The binder covered a mostly helical surface of the HTH-type transcriptional regulator MgrA, where exposed hydrophobic side chains lay among charged ones, most of them basic. The binder was a 115-residue nanobody, numbered sequentially along its chain rather than by an antibody scheme. All structures and changes in binding came from computational assessment of predicted interfaces, and none was measured.

Target sequence: MTVDDTISMRLRRAYLTMHRAAQAHFAEFGVTVDQYVLLSVLADAEGIIQTELSERMSSDANTIGAMLRLLEQKQLVRREASETDRRAQRVYLTTIGKRLQKKLVRHSSQIHQTLEAALTPRKKQTLMKGLEEITQALQ

Starting nanobody: QVQLVESGGALVQPGGSLRLSCAASGFTFGDAIMRWYRQAPGKEREWVAGMTSFRDLTSYEDSVKGRFTISRDDARNTVYLQMNSLKPEDTAVYYCNVIDDDEYWGQGTQVTVSS

The predicted pose of the binder on its target:
Amino acid sequence: MTVDDTISMRLRRAYLTMHRAAQAHFAEFGVTVDQYVLLSVLADAEGIIQTELSERMSSDANTIGAMLRLLEQKQLVRREASETDRRAQRVYLTTIGKRLQKKLVRHSSQIHQTLEAALTPRKKQTLMKGLEEITQALQ
Amino acid sequence: QVQLVESGGALVQPGGSLRLSCAASGFTFGDAIMRWYRQAPGKEREWVAGMTSFRDLTSYEDSVKGRFTISRDDARNTVYLQMNSLKPEDTAVYYCNVIDDDEYWGQGTQVTVSS
Repeated sequence: MTVDDTISMRLRRAYLTMHRAAQAHFAEFGVTVDQYVLLSVLADAEGIIQTELSERMSSDANTIGAMLRLLEQKQLVRREASETDRRAQRVYLTTIGKRLQKKLVRHSSQIHQTLEAALTPRKKQTLMKGLEEITQALQ
Repeated sequence: QVQLVESGGALVQPGGSLRLSCAASGFTFGDAIMRWYRQAPGKEREWVAGMTSFRDLTSYEDSVKGRFTISRDDARNTVYLQMNSLKPEDTAVYYCNVIDDDEYWGQGTQVTVSS
């Protein structure tokens, strides 16, 4: 049995392959794939608490904080203190950030279509369930 | 009618510098995404640099990082590519590209880096 036959190495290879392809794609539009994902999460959940944003992106607070500072300096996002918890910050897209995110989504369908075409609907459902079970088992 | 016109391509020695310009007419950049591509003889067109709309989010192909800089001048409706430390492998036709809802290409400008 080789390391390549383990679940962990198969997950690592698939993720890194997808991440590199997405990064190469979004670089042509002037952003990183992680910036694209962050903007997209905000489009779905404006006003999300910054710690919840980190959790949804499966990323640490320092990485998310650095990305938010950059995007805030570029006036693509803004942050406000939460009225219910003064220590929590809520994160929003600006008008310009919303326009950028919509444009990026319009040009992201190619990657999503490639992933969807790689698997039958049944295989996709099984994979998604398996990934959730792995995440849950390791929490 | 939208036109993108590149200029500034020239013959230059290795280590030299050039600035390419891409002037737009019939179109105002606004929040479009501006890009530079290049195509060497016998090769596929490849992406070189990109810049988001109104803000300065920029990105570069690895082989040009630190040597090339994309910028724009909204008053002149022009995108630039400053190319420093040019190498023979940078020899190509350089194309300006702008994408919003639609995608527009210029006709290209030849850059030749040779002794």

Each step was compared with the parent sequence, the best design up to that point. Substitutions refer to the binder, and MgrA residues are marked as the target's.

Step 1, D56E+L57R in CDR2, ranked far lower and was discarded. D56 had only grazed target K74, while L57 had rested against target V31, K74 and L76. The variant could not be placed reliably. Arginine may have been ill-suited to a greasy patch beside a lysine, although its effect was not isolated.

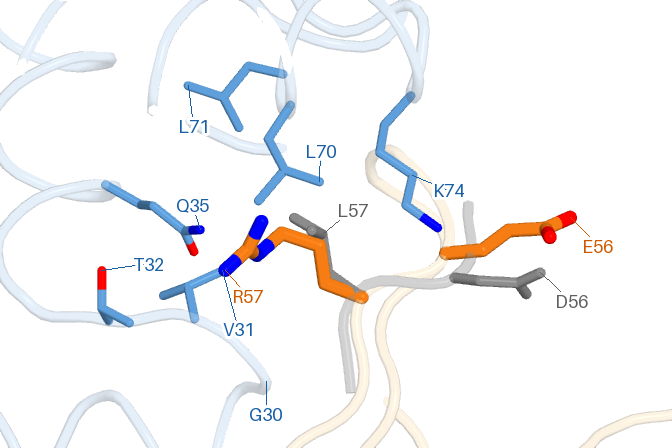
D56E+L57R on the parent's pose near target V31, L70, L71 and K74, with old side chains in gray, new ones in orange and target residues in blue. These views use one predicted model apiece and draw its polar contacts as dashes; some don't hold up in repeat predictions, and the text doesn't count them.

With T52V+S59Y+D101R in step 2, the modelled interface improved, and this variant became the parent sequence. In CDR2, Y59 lay across target E28, F29 and G30 and hydrogen-bonded to the E28 backbone, whereas serine had bonded to the backbone of target A27. V52 gave up threonine's packing on target G30 and L100. In CDR3, R101 traded a salt bridge with target R106 for packing against it and backbone hydrogen bonds with target R106 and H107, despite the like charges. Binder R35 exchanged its salt bridge with target E28 for a bond to that residue's backbone.

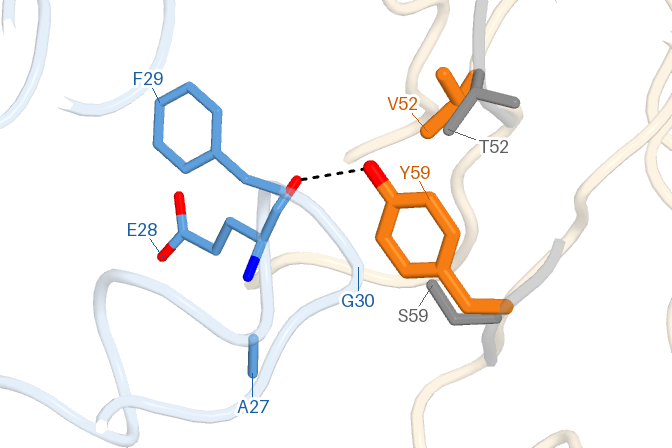
S59Y and T52V beside target A27 to G30, with the earlier binder overlaid on the variant's pose.

Step 3, the reversion Y59S, was predicted to destabilize the complex greatly, so tyrosine stayed. Serine touched target A27 and G30 but lost the ring's coverage of target E28 and F29 and the hydrogen bond. R35 recovered its salt bridge, yet CDR3 lost its backbone bonds to target H107. This isolated Y59 as an important contributor.

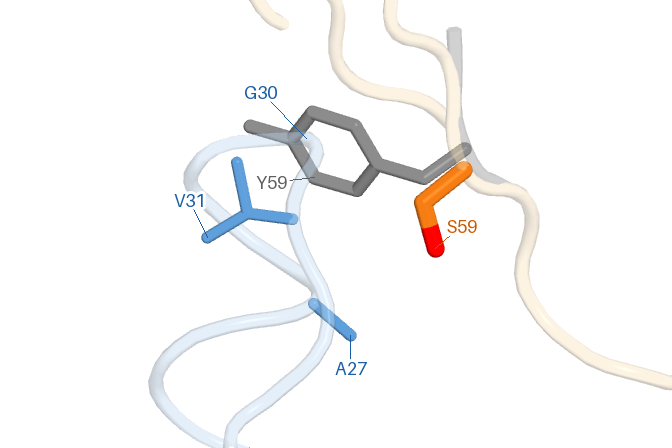
Y59S near target A27, G30 and V31, with the parent overlaid on the variant's pose.

I99K in CDR3, step 4, ranked far lower and was rejected. Isoleucine had packed against target F29 and H107, and with lysine no dependable binding arrangement emerged. A charged amine was probably costly against these rings.

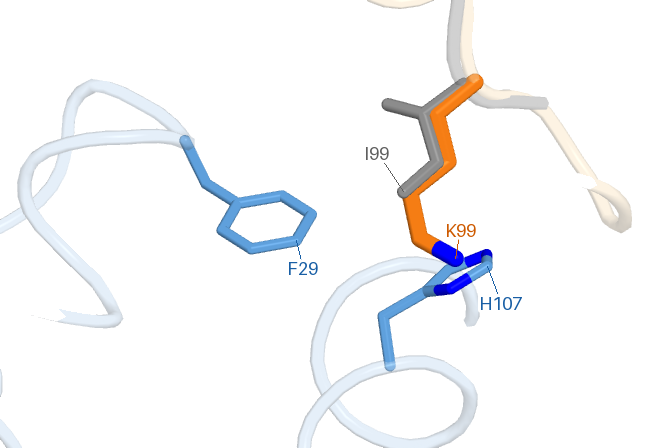
I99K on the parent's pose, beside target F29 and H107.

In step 5, G30S+V52I improved the modelled interface and was carried forward. V52 had scarcely reached target F29, whereas the longer isoleucine packed on target L100. Position 30 in CDR1 made no steady contact before or after. The added hydrophobic contact was a plausible cause, though the substitutions were not separated and binder D100 lost its salt bridge to target K103 and its bond to target H107.

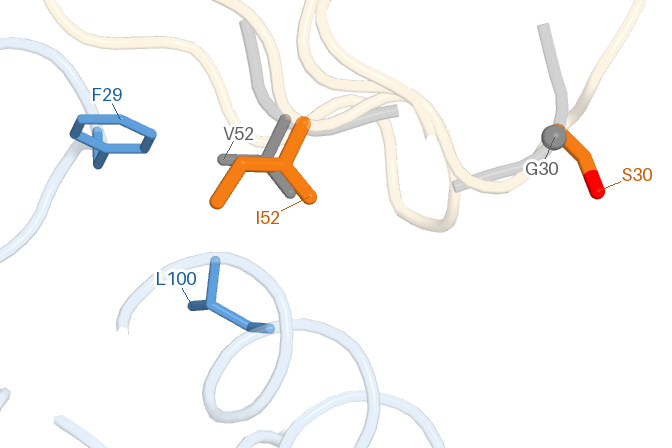
V52I and G30S, shown with target F29 and L100.

The modelled interface deteriorated sharply in step 6 with F54T+I99P+R101K, which was dropped. In the parent, F54 of CDR2 had met target I96, I99 had met target F29 and H107, and R101 had lain along target R106. The variant's position was uncertain. Proline may have distorted CDR3, but no single substitution could be blamed.

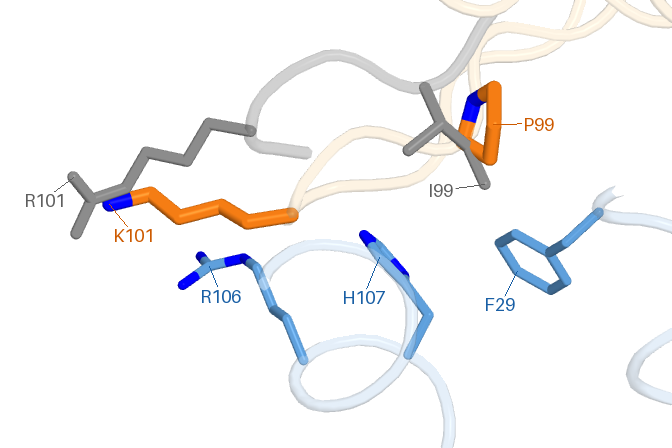
I99P and R101K on the parent's pose, near target F29, R106 and H107.

Step 7, L57M, left the ranking essentially unchanged, and leucine was retained. Both side chains packed on target K74, presumably along its hydrocarbon stem. A new salt bridge between binder D31 and target R99 brought no evident benefit.

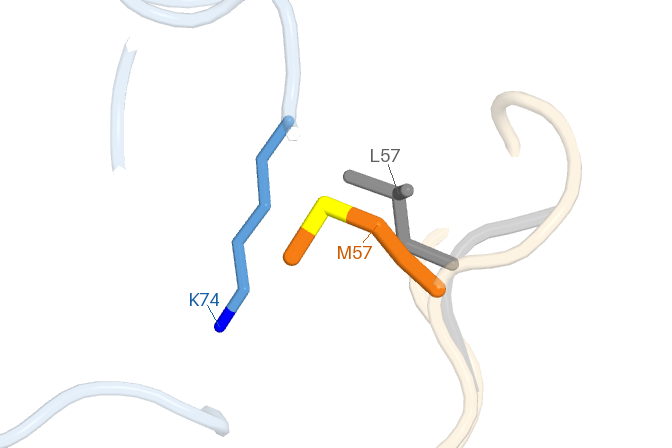
L57M next to target K74.

D31S+I52P+L57P, in step 8, was predicted to destabilize the complex severely and was not kept. D31 of CDR1 had packed on target R99 and formed a salt bridge and a backbone bond with target K103, while I52 and L57 had covered target L100 and K74. No trustworthy pose remained. Losing the acid or constraining CDR2 with prolines could each have contributed.

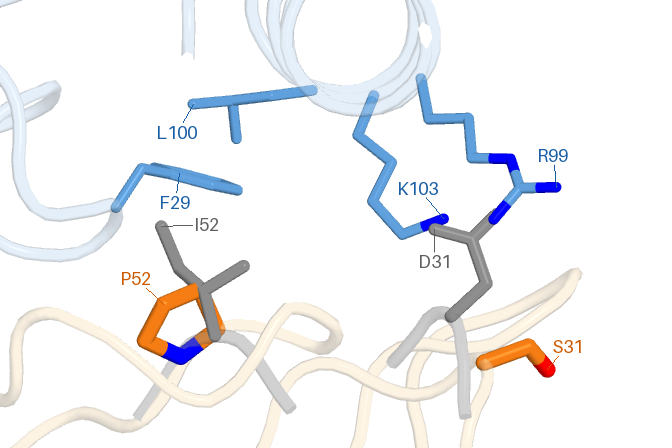
D31S and I52P on the parent's pose, with target F29, R99, L100 and K103.

Step 9 introduced I99L+R101K, which ranked lower and was set aside. Leucine preserved the packing on target F29 and H107, but lysine only brushed target R106 and H107, without arginine's backbone bonds. Salt bridges from binder D31 to target K103 and from binder D102 to target R106 disappeared, while D100 regained one to target K103. The contacts pointed toward R101K, suggesting that positive charge alone did not replace arginine.

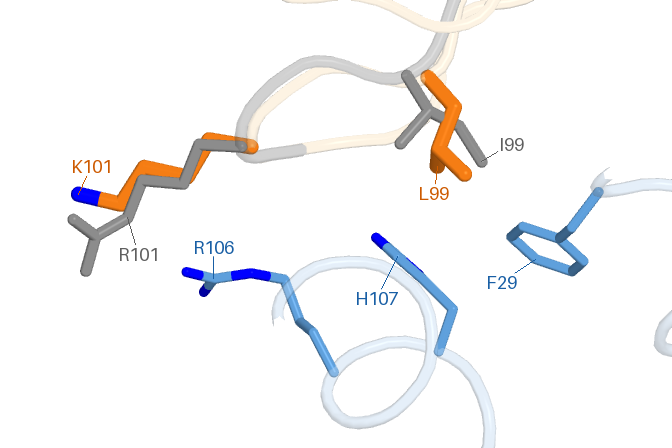
I99L+R101K against target F29, R106 and H107.

R35N+L57I caused a large deterioration of the modelled interface in step 10, and the parent sequence stood. R35 of CDR1 had hydrogen-bonded to the backbone of target E28, and L57 had leaned on target K74. The variant lacked a reliable placement. Asparagine may have been too short to reach E28, though an effect of the branched isoleucine could not be excluded.

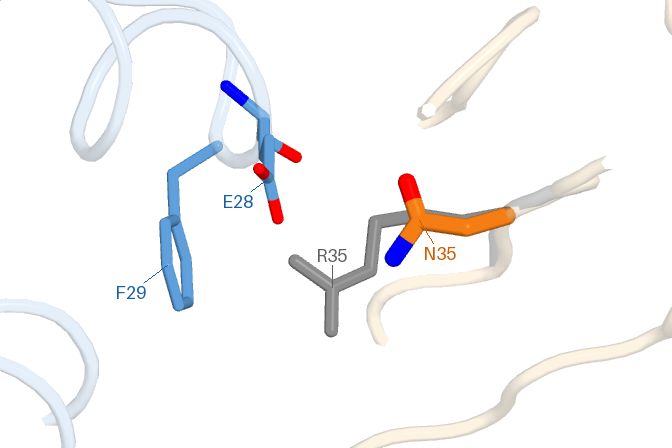
R35N on the parent's pose, near target E28 and F29.

Step 11, R35F+R55Q+R101Y, ranked far below the parent and was abandoned. The replaced arginines had hydrogen-bonded with target E28 (R35), Q75 (R55), and R106 and H107 (R101). The model could not settle on a complex, leaving their separate roles unresolved, although phenylalanine's side chain could not have supplied R35's bond.

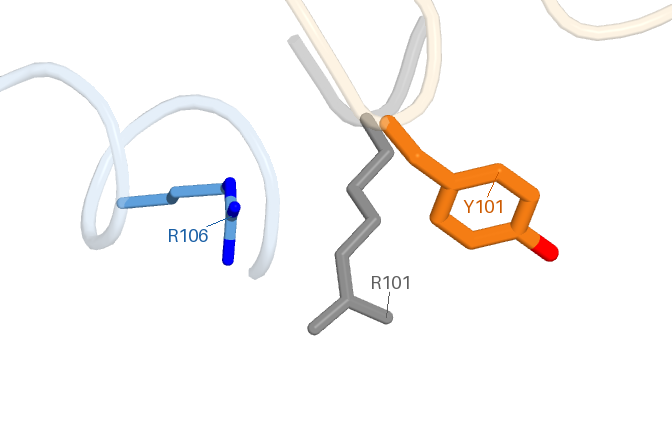
R101Y on the parent's pose, beside target R106.

F54E, step 12, ranked about level with the parent and was not adopted. Glutamate still packed on target I96 and added a salt bridge to target R99. The charge pairing may have offset the loss of the aromatic surface.

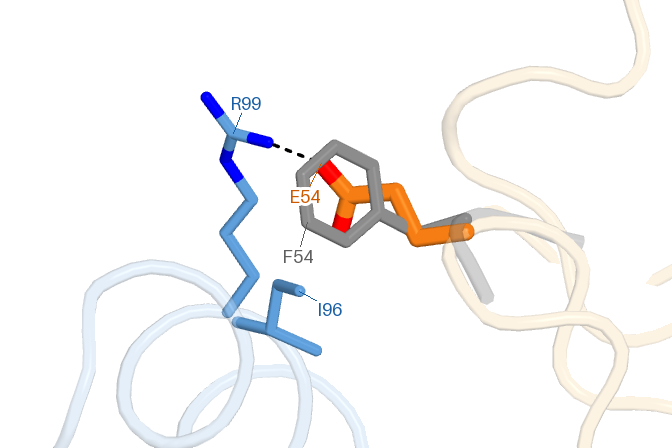
F54E with target I96 and R99.

In step 13, R55A in CDR2 was predicted to stabilize the complex and entered the parent sequence. Arginine had hydrogen-bonded to target Q75 and packed on target I96, which alanine hardly touched. Neighbouring contacts shifted around target R99: S30 gained a backbone hydrogen bond, D31 exchanged packing for a salt bridge, and F54 packed against it. Removing a bulky positive side chain perhaps let the loops settle against this basic surface.

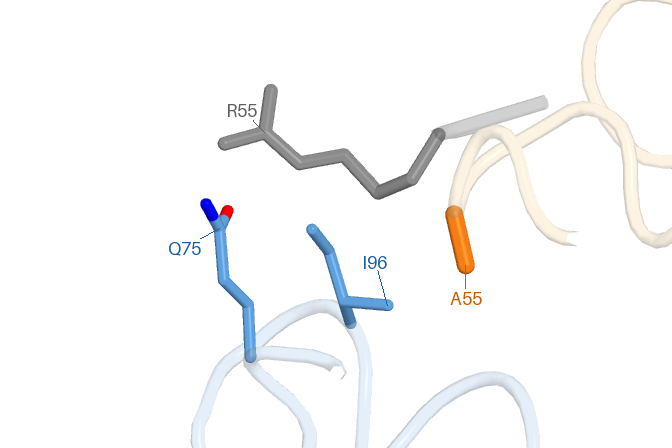
R55A near target Q75 and I96.

Step 14, S53I+D100E, ranked higher and was kept. Position 53 in CDR2 had no steady contact with either side chain, and position 100 in CDR3 retained its backbone hydrogen bond with target K103. The contacts did not explain the gain.

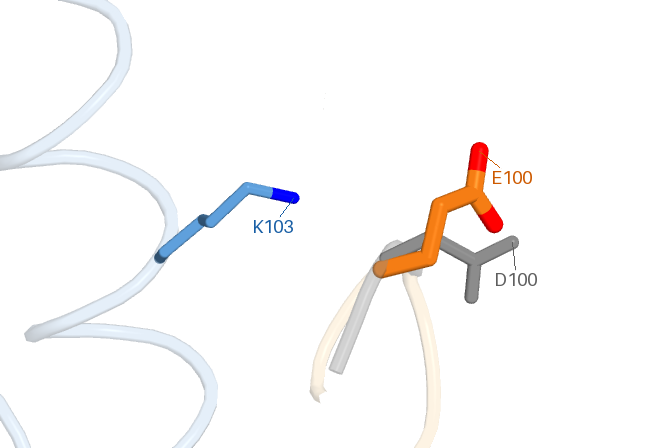
D100E beside target K103.

With S30D+I52F+R101W in step 15, the modelled interface deteriorated, and the parent was retained. D30 lost serine's backbone bond with target R99. F52 spread beyond target L100 onto target F29 and G30, and W101 kept the backbone bonds and packing of R101 without its charge repulsion. F54 and A55 also gained packing on target I96. The lost bond or crowding by the larger rings may have outweighed these apparent gains.

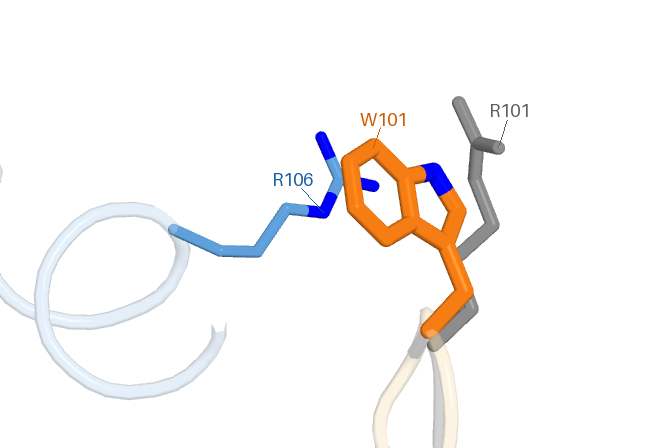
R101W next to target R106.

The best design was that of step 14, carrying G30S+T52I+S53I+R55A+S59Y+D100E+D101R relative to the start. It ranked far higher than the starting nanobody, and its interface was predicted with confidence.

Final sequence: QVQLVESGGALVQPGGSLRLSCAASGFTFSDAIMRWYRQAPGKEREWVAGMIIFADLTYYEDSVKGRFTISRDDARNTVYLQMNSLKPEDTAVYYCNVIERDEYWGQGTQVTVSS

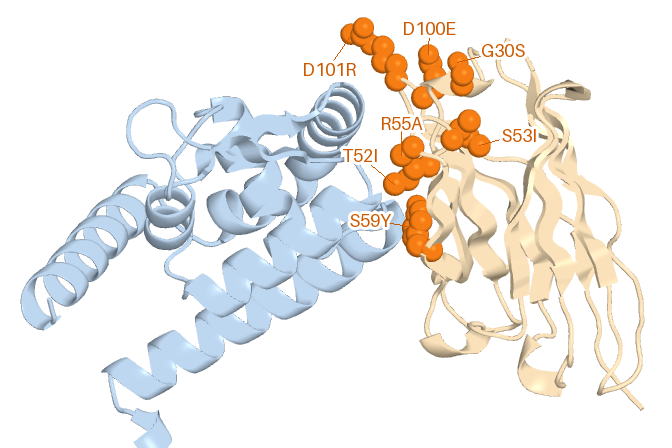
The final complex, with the target in pale blue, the binder in pale orange and side chains differing from the start as orange spheres.

Overall, the predictions favored hydrophobic cover for target F29 and L100, with polar partners around it. The clearest preferences were tyrosine at binder position 59, spanning target E28 to G30, and an aliphatic residue such as isoleucine at 99, against target F29 and H107. Isoleucine at 52 suited target L100, and leucine or methionine at 57 suited target K74. R35 and the framework residues Y37 and W47 gathered around target E28. Along the basic helix, D31 paired with target R99 and D102 with target R106, while S30, E100 and R101 made backbone hydrogen bonds. Arginine was the favored residue at 101, though never tested alone. Position 54 accepted phenylalanine or glutamate, and alanine was preferred to arginine at 55.

The predictions argued against serine at 59 and lysine at 99. Less certainly, because the substitutions came in combinations, they disfavored prolines at the contacting loop positions, replacement of R35, arginine at 57 and large aromatics at 52 and 101. Added salt bridges or packing did not by themselves ensure a higher rank.